The surface that this binder covers centres on one helix of the target, where exposed nonpolar side chains lie next to acidic ones. The target is a DUF2249 domain-containing protein from Actinomycetes, and the starting design is a helical minibinder of 64 residues. Nothing here is measured; all structures and outcomes are computed.

Target sequence: MTLYDPHAAADTDEFDVRKIPKSQRHPMIFARFDELAAGESFVLVNSHDPIHLREEFARDRPGTYDWRYLQGSTSDRLWRIRIVRITEP

Starting binder sequence: MMEEFVERVERYLRRNPESGSPRERRRRRQLRYWIRRFQAEGSPAERAAIFAPIVWLYQKLIGR

A model of the two together, with the target as the first chain:
């Protein structure tokens, strides 16, 4: 019996910004989002709750996305958010 | 150095006609958008931040 590995299933759509310099993270995240067709998504992986990024999405891309917290741990410094494109680009 | 890379990307776009896939068309459109922003930005810090999506989109476009 093979055990299910949720990390292996999620690895192909993860976008881990922890290795990206802070000043470049938001432009990269928006470039990734703007590439999505309606119904497509990616999982943002960050070390902190990206509150300011969420505010930018609400300001700059209103009505185009859904924001779903999958995991959030300040103690583990791990936050995973699924960002879904809900409108056609 | 950043400027030289951006010029290389612009040259690639002129010399290599799109293959026609919808995703490639979106990437080319986005790439032109970020290049325009890079060229219009006077702040070195902002230019460096805008440079990151240009590199990423170009690498996706050429299959690397």
């Amino acid at each position: 019996m093979t055990l299910y590995d949720p990390h292996a299933a999620a690895d192909t759509d993860e976008f881990d910004v922890r290795k990206i310099p802070k000043s470049q993270r938001h432009p990269m995240i928006f470039a990734r989002f703007d590439e999505l067709a309606a119904g497509e998504s990616f999982v943002l992986v960050n070390s902190h709750d990206p509150i300011h990024l969420r505010e930018e999405f609400a300001r700059d891309r209103p009505g185009t996305y859904d924001w779903r917290y999958l995991q959030g741990s300040t103690s583990d410094r791990l936050w995973r958010i699924r960002i879904v494109r809900i409108t056609e680009p | 150095m950043m400027e030289e890379f951006v010029e290389r990307v612009e040259r690639y776009l002129r010399r290599n006609p799109e293959s026609g896939s919808p995703r490639e068309r979106r990437r080319r459109r986005q790439l032109r958008y970020w290049i325009r922003r890079f060229q219009a930005e006077g702040s070195p810090a902002e230019r460096a931040a805008i440079f990151a999506p240009i590199v990423w989109l170009y690498q996706k476009l050429i299959g690397r």

At the outset, the binder's second helix sets Trp34 against target Pro27 and Ala31, while its Arg23, Arg26, Arg27 and Gln30 face the acidic region of target Asp34, Glu35 and Glu40. Its third helix lays Ala49, Ala52, Pro53 and Trp56 along the target from Ser23 to Arg32. Each candidate is made from, and compared with, the best design so far, called the baseline.

## Candidate 1: position 52

When introduced into this binder, alanine 52 to leucine is predicted to impair binding severely. Binder Ala52 rests against target Gln24 and Met28, whereas the leucine variant has no reliable modelled placement. A likely reason is that the helices approach closely here, leaving room for a methyl group but not a branched chain.

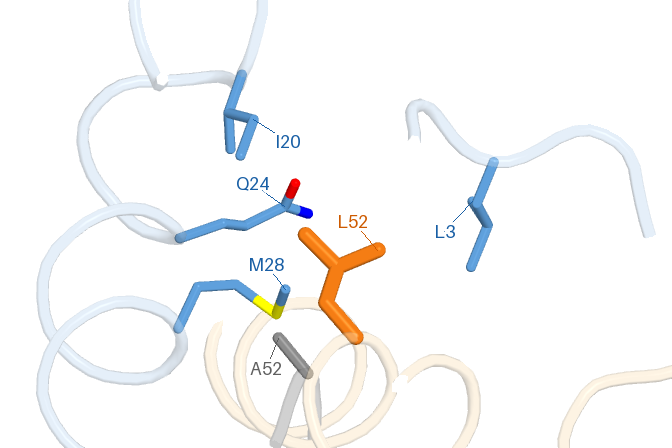
Alanine 52 to leucine, with the old side chain in gray, the new one in orange, and target Leu3, Ile20, Gln24 and Met28 in blue. Only one of the repeated predictions is pictured each time, with dashes for its possible hydrogen bonds; some don't hold up in repeat predictions, and the text doesn't count them.

## Candidate 2: position 26

Following mutation of arginine 26 to tryptophan, the binder is expected to bind far less tightly. Binder Arg26 donates a hydrogen bond to the backbone of target Glu35 and lies against target Pro89. With tryptophan, no convincing complex emerges. The rigid ring probably cannot reproduce the reach and bonding geometry of arginine.

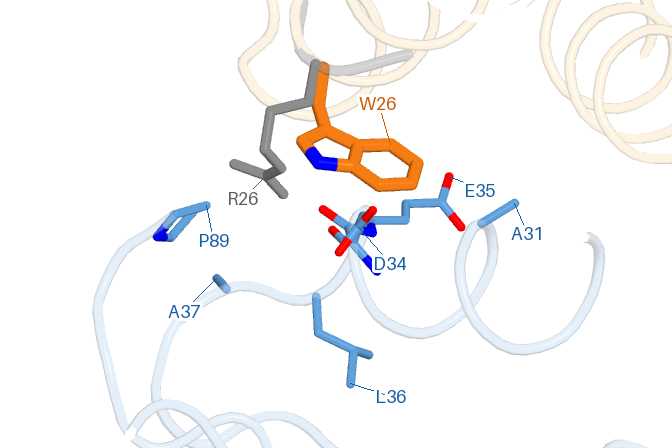
Arginine 26 to tryptophan, overlaid on the baseline pose, with target Ala31, Asp34, Glu35 and Pro89.

## Candidate 3: position 53

The predicted effect of proline 53 to aspartate is to reduce binding sharply. Binder Pro53 meets the nonpolar side chains of target Pro27 and Met28, and the variant cannot be placed with confidence. Burying a carboxylate there would presumably strip away its water without supplying a polar partner.

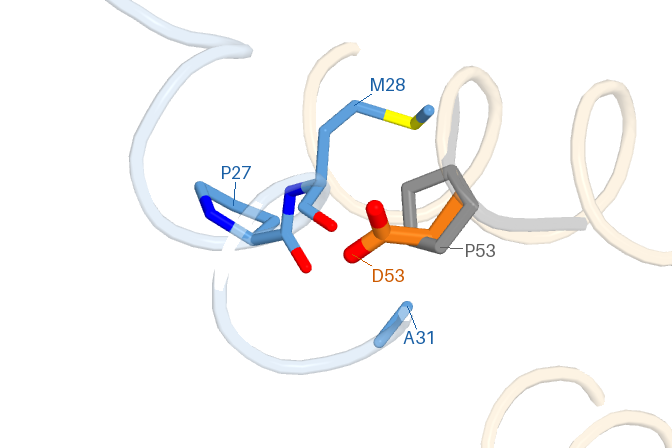
Proline 53 to aspartate, overlaid on the baseline pose, with target Pro27, Met28 and Ala31.

## Candidate 4: position 23

Arginine 23 to histidine yields a binder predicted to grip the target about as firmly as the baseline. A salt bridge to target Glu40 gives way to a glancing contact with target Glu35. That glutamate also gains a hydrogen bond from binder Gln30 and contact with binder Leu57, but loses its packing against binder Arg27. Either these changes balance or the salt bridge contributes little. The starting design remains the baseline.

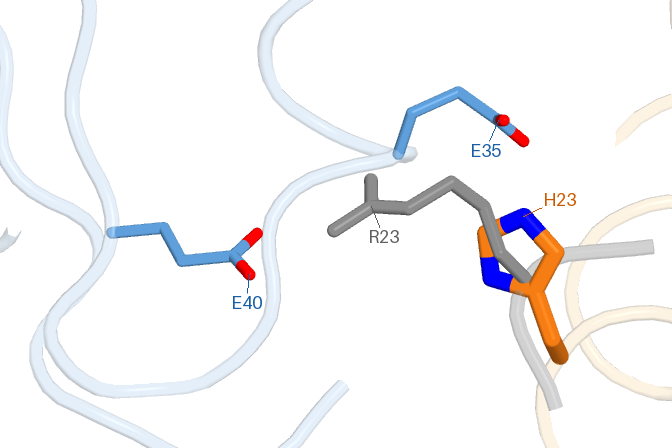
Arginine 23 to histidine, with target Glu35 and Glu40.

## Candidate 5: position 33

Modelling suggests that tyrosine 33 to arginine greatly enhances recognition of the target. Neither side chain makes a lasting target contact from this site in the second helix, so the contacts do not explain the gain. Attraction between the added positive charge and nearby target Asp34 is one possibility. Arg33 joins the baseline.

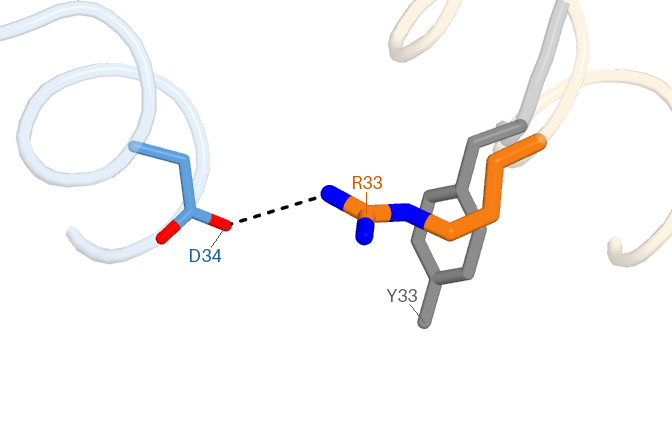
Tyrosine 33 to arginine, with target Asp34.

## Candidate 6: position 34

When introduced into this baseline, tryptophan 34 to phenylalanine greatly impairs predicted binding. Binder Trp34 spans target Pro27 and Ala31, but phenylalanine reaches only Ala31. In this setting the smaller ring appears to cover too little of the nonpolar patch, and the candidate is set aside.

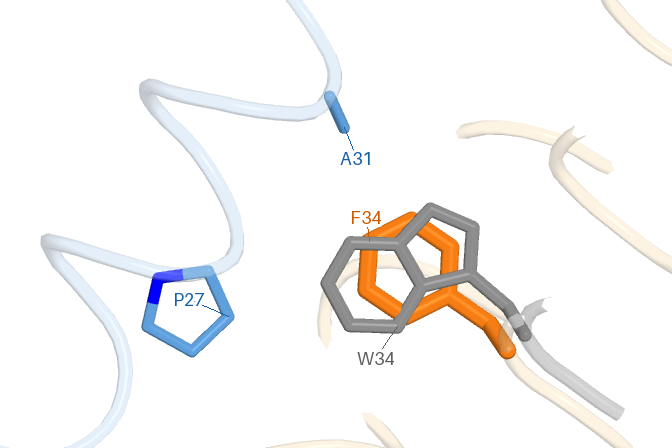
Tryptophan 34 to phenylalanine, with target Pro27 and Ala31.

## Candidate 7: positions 30, 34, 43 and 56

Following four mutations, glutamine 30 to alanine, tryptophan 34 to phenylalanine, serine 43 to aspartate and tryptophan 56 to tyrosine, the binder is expected to bind more tightly.

Binder Trp56 lies against target Met28, Ala31 and Arg32. Tyrosine keeps the first two contacts, adds target Tyr4, Pro6 and Phe15, and forms a hydrogen bond to target Glu35. A ring tipped with a hydroxyl seems well suited to this border between nonpolar and acidic surfaces. Binder Ala30 only grazes target Asp34, against which the glutamine rests, and loop position 43 has no stable contact before or after.

Binder Phe34 now covers target Pro27, Phe30 and Ala31, while binder Arg26 gains contacts with target Leu36 and Ala37 and a salt bridge to Glu40. The contrast with candidate 6 suggests that the fit of phenylalanine depends on its neighbours. No single mutation can take the credit, and all four are carried forward.

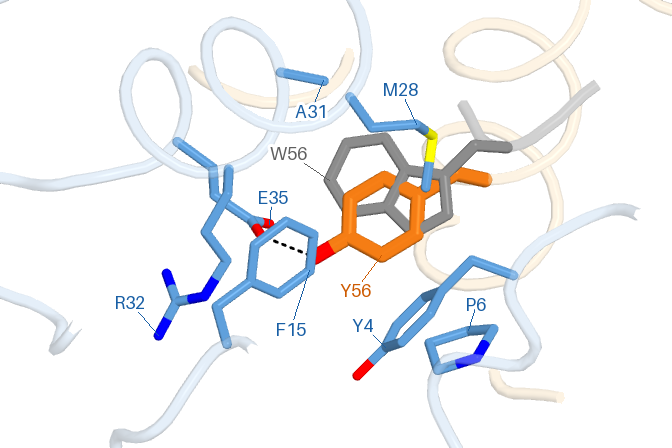
Tryptophan 56 to tyrosine, with target Tyr4, Pro6, Phe15, Met28, Ala31, Arg32 and Glu35.

## Candidate 8: position 27

What arginine 27 to leucine does is boost predicted binding. Binder Arg27 forms a salt bridge with target Glu35, whereas leucine simply nestles against that residue. Binder Tyr56 now also packs against the glutamate, and the salt bridge from binder Arg23 to target Glu40 disappears. Exposed ion pairs compete with water, so snug packing may be worth more here than charge pairing. Leu27 enters the baseline.

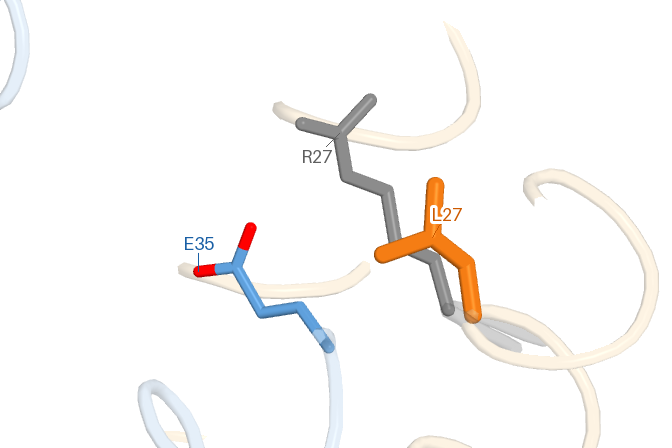
Arginine 27 to leucine, with target Glu35.

## Candidate 9: position 34

Phenylalanine 34 to lysine yields a binder expected to grip the target far less firmly. The baseline ring covers target Pro27, Phe30 and Ala31, and with lysine no dependable binding arrangement is found. A flexible, charged chain is probably a poor substitute for a flat hydrophobic face on this patch.

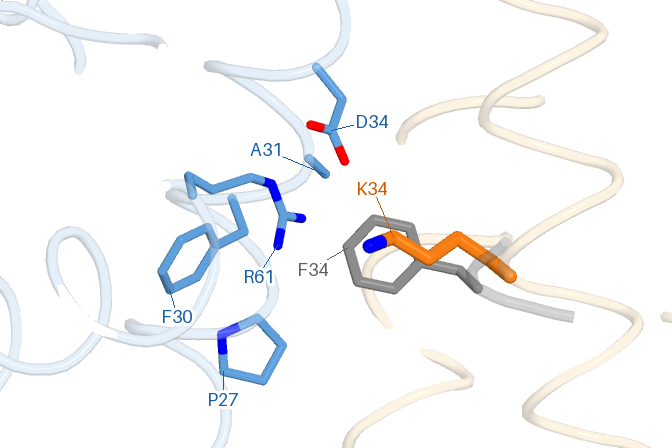
Phenylalanine 34 to lysine, with target Pro27, Phe30, Ala31, Asp34 and Arg61.

## Candidate 10: position 34

Modelling suggests that phenylalanine 34 to glycine strongly hinders recognition. Glycine retains none of the ring's contacts with target Pro27, Phe30 and Ala31, and it may also loosen the binder's helix. Together with candidates 6 and 9, this points to a need for broad nonpolar coverage at this site. Binder Phe34 stays.

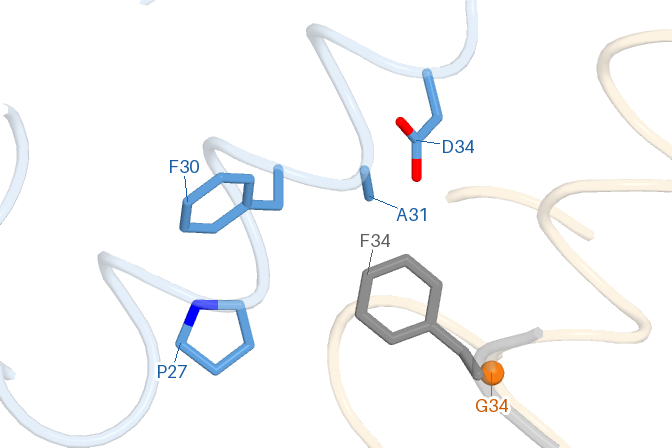
Phenylalanine 34 to glycine, with target Pro27, Phe30, Ala31 and Asp34.

## Candidate 11: position 18

When introduced into the binder, glutamate 18 to asparagine has essentially no effect on predicted binding. The position lies in the loop after the first helix, where neither residue engages the target. Its charge appears to matter little, and the baseline is unchanged.

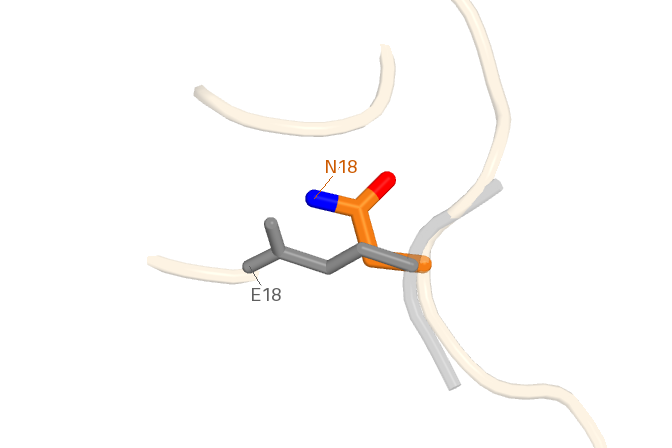
Glutamate 18 to asparagine, with no target residue close enough to draw.

## Candidate 12: position 48

Following mutation of alanine 48 to arginine, the binder is expected to bind about as tightly as the baseline. Although the third helix forms part of the interface, neither side chain at this position holds a target contact. The long arginine can presumably extend into solvent. It is not retained.

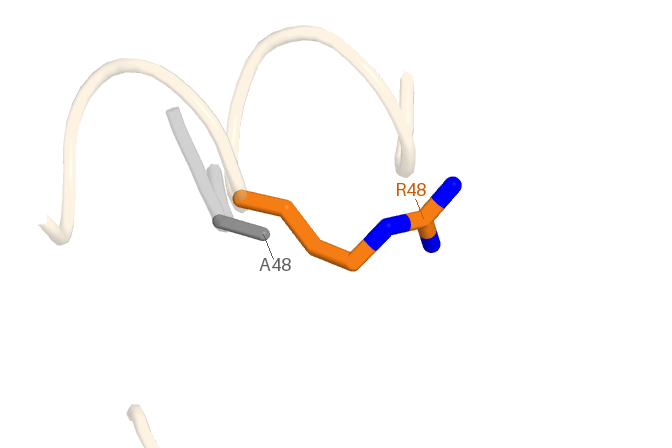
Alanine 48 to arginine, with no target residue near enough to show.

## Candidate 13: position 21

The predicted effect of serine 21 to threonine is to leave binding much as it is. The mutation keeps a hydroxyl and adds a methyl group at a loop position that has no persistent target contact in either form. The baseline keeps serine.

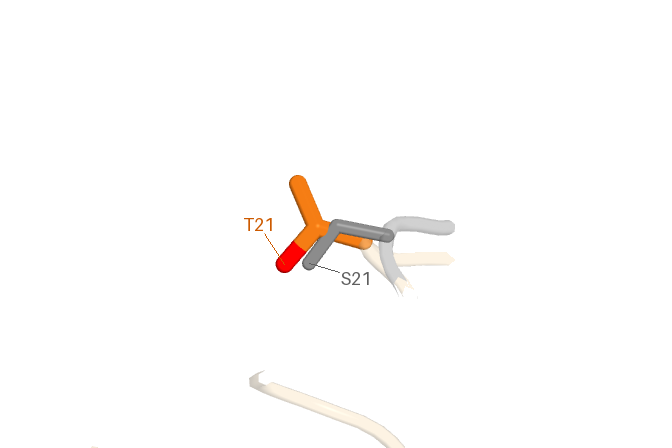
Serine 21 to threonine, with no target residue within drawing range.

## Candidate 14: positions 33, 49, 56 and 57

Combining arginine 33 to glutamate, alanine 49 to histidine, tyrosine 56 to serine and leucine 57 to tyrosine yields a binder predicted to grip far less firmly. No trustworthy complex is obtained, so any explanation rests on the baseline contacts.

In the current baseline, binder Arg33 forms a salt bridge with target Asp34, despite lying near the positive target Arg61. Glutamate could repel that aspartate. Serine removes the ring through which binder Tyr56 meets target Tyr4, Phe15, Met28 and their neighbours. The other mutations add bulk where binder Ala49 brushes target Ser23, Gln24 and Pro27, and where binder Leu57 sits on target Ala31. These effects cannot be separated here, and none of the mutations is kept.

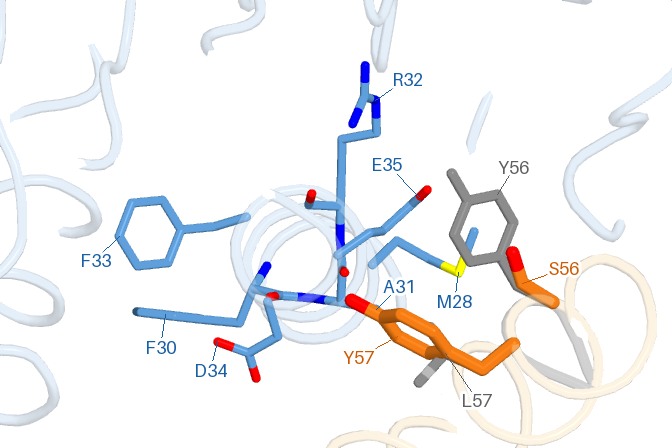
Tyrosine 56 to serine and leucine 57 to tyrosine, overlaid on the baseline pose, with target residues including Met28, Ala31, Arg32 and Glu35.

## Candidate 15: position 57

Modelling suggests that leucine 57 to phenylalanine greatly hinders recognition. Binder Leu57 fits against target Ala31, while the phenylalanine variant has no well-defined position on the target. The ring may be the wrong shape for the space between the helices, so leucine remains.

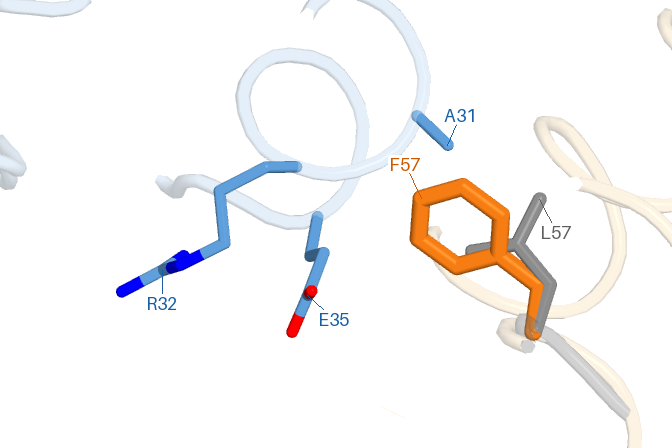
Leucine 57 to phenylalanine, overlaid on the baseline pose, with target Ala31, Arg32 and Glu35.

## Candidate 16: position 57

When introduced into the binder, leucine 57 to methionine severely impairs predicted binding. Both residues contact target Ala31, so the contacts alone do not account for the loss. Since methionine and phenylalanine are both hydrophobic, the site may depend on the compact, branched shape of leucine, which is retained.

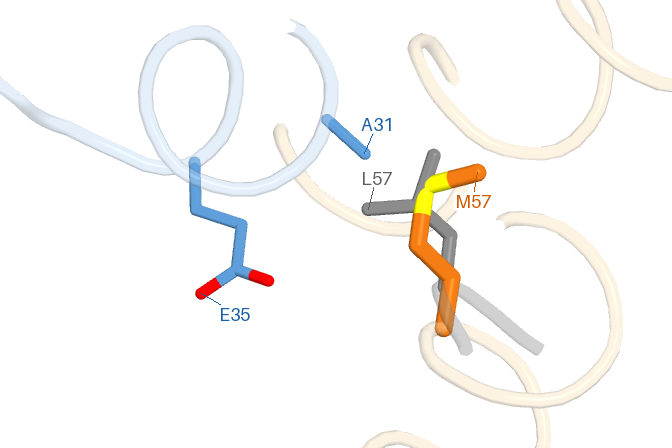
Leucine 57 to methionine, with target Ala31 and Glu35.

## Candidate 17: position 15

Following mutation of arginine 15 to alanine, the binder is expected to bind about as tightly as before. Neither residue at this site in the first helix keeps contact with the target, which probably explains the tolerance. The baseline stands.

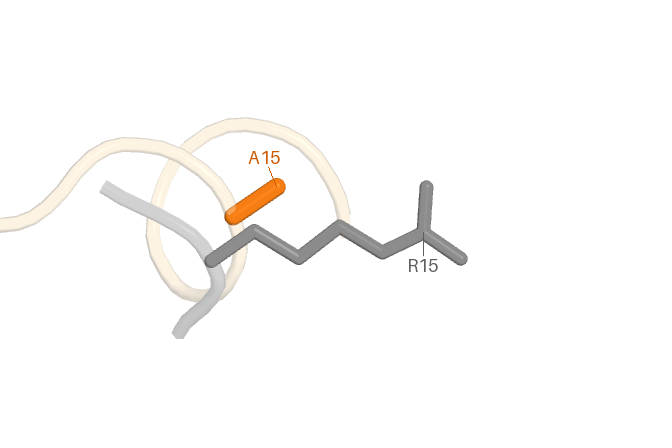
Arginine 15 to alanine, with no target residue close enough to appear.

## The resulting design

The best design is candidate 8, which is predicted to bind far better than the starting binder, with a confidently modelled interface. It differs from the start by carrying Leu27, Ala30, Arg33, Phe34, Asp43 and Tyr56.

Final binder sequence: MMEEFVERVERYLRRNPESGSPRERRLRRALRRFIRRFQAEGDPAERAAIFAPIVYLYQKLIGR

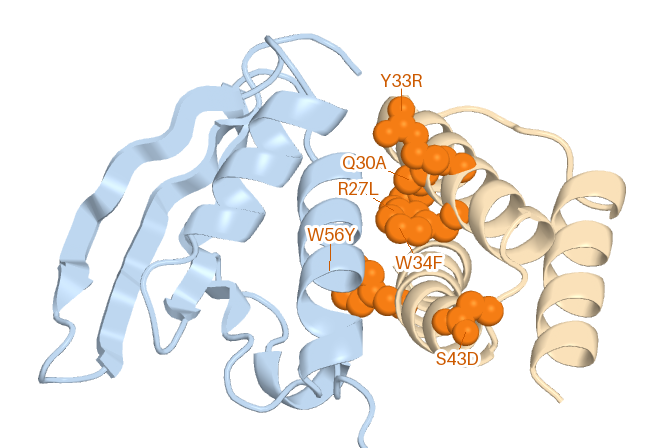
The whole final complex, with the target in pale blue, the binder in pale orange and the side chains that differ from the start as orange spheres.

## What the target wants from a binder

The predictions favor a closely fitted nonpolar centre over target Pro27, Met28, Phe30 and Ala31. The binder supplies it with an aromatic ring at position 34, a small alanine at 52, proline at 53 and leucine at 57. Tyrosine at 56 extends the coverage to target Tyr4 and Phe15 and hydrogen-bonds to target Glu35. Binder Phe34 and Tyr56 are favored as part of a set with Ala30 and Asp43; before that set is introduced, tryptophan is much the better ring at 34.

At the acidic edge, the predictions favor arginine at binder position 26 to reach the backbone of target Glu35, leucine at 27 to lie against that glutamate, and arginine at 33 near target Asp34. Binder Lys60 also forms a salt bridge with target Glu35, although no candidate tests it. Not every possible ion pair is needed, since those from binder positions 23 and 27 are absent from the best design.

The changes to avoid, according to the predictions, are lysine or glycine at binder position 34, added bulk at 52, a negative charge at 53, tryptophan at 26, and even conservative replacement of Leu57 by methionine or phenylalanine. The substitutions tried at binder positions 15, 18, 21 and 48, which lie outside the interface, make little predicted difference.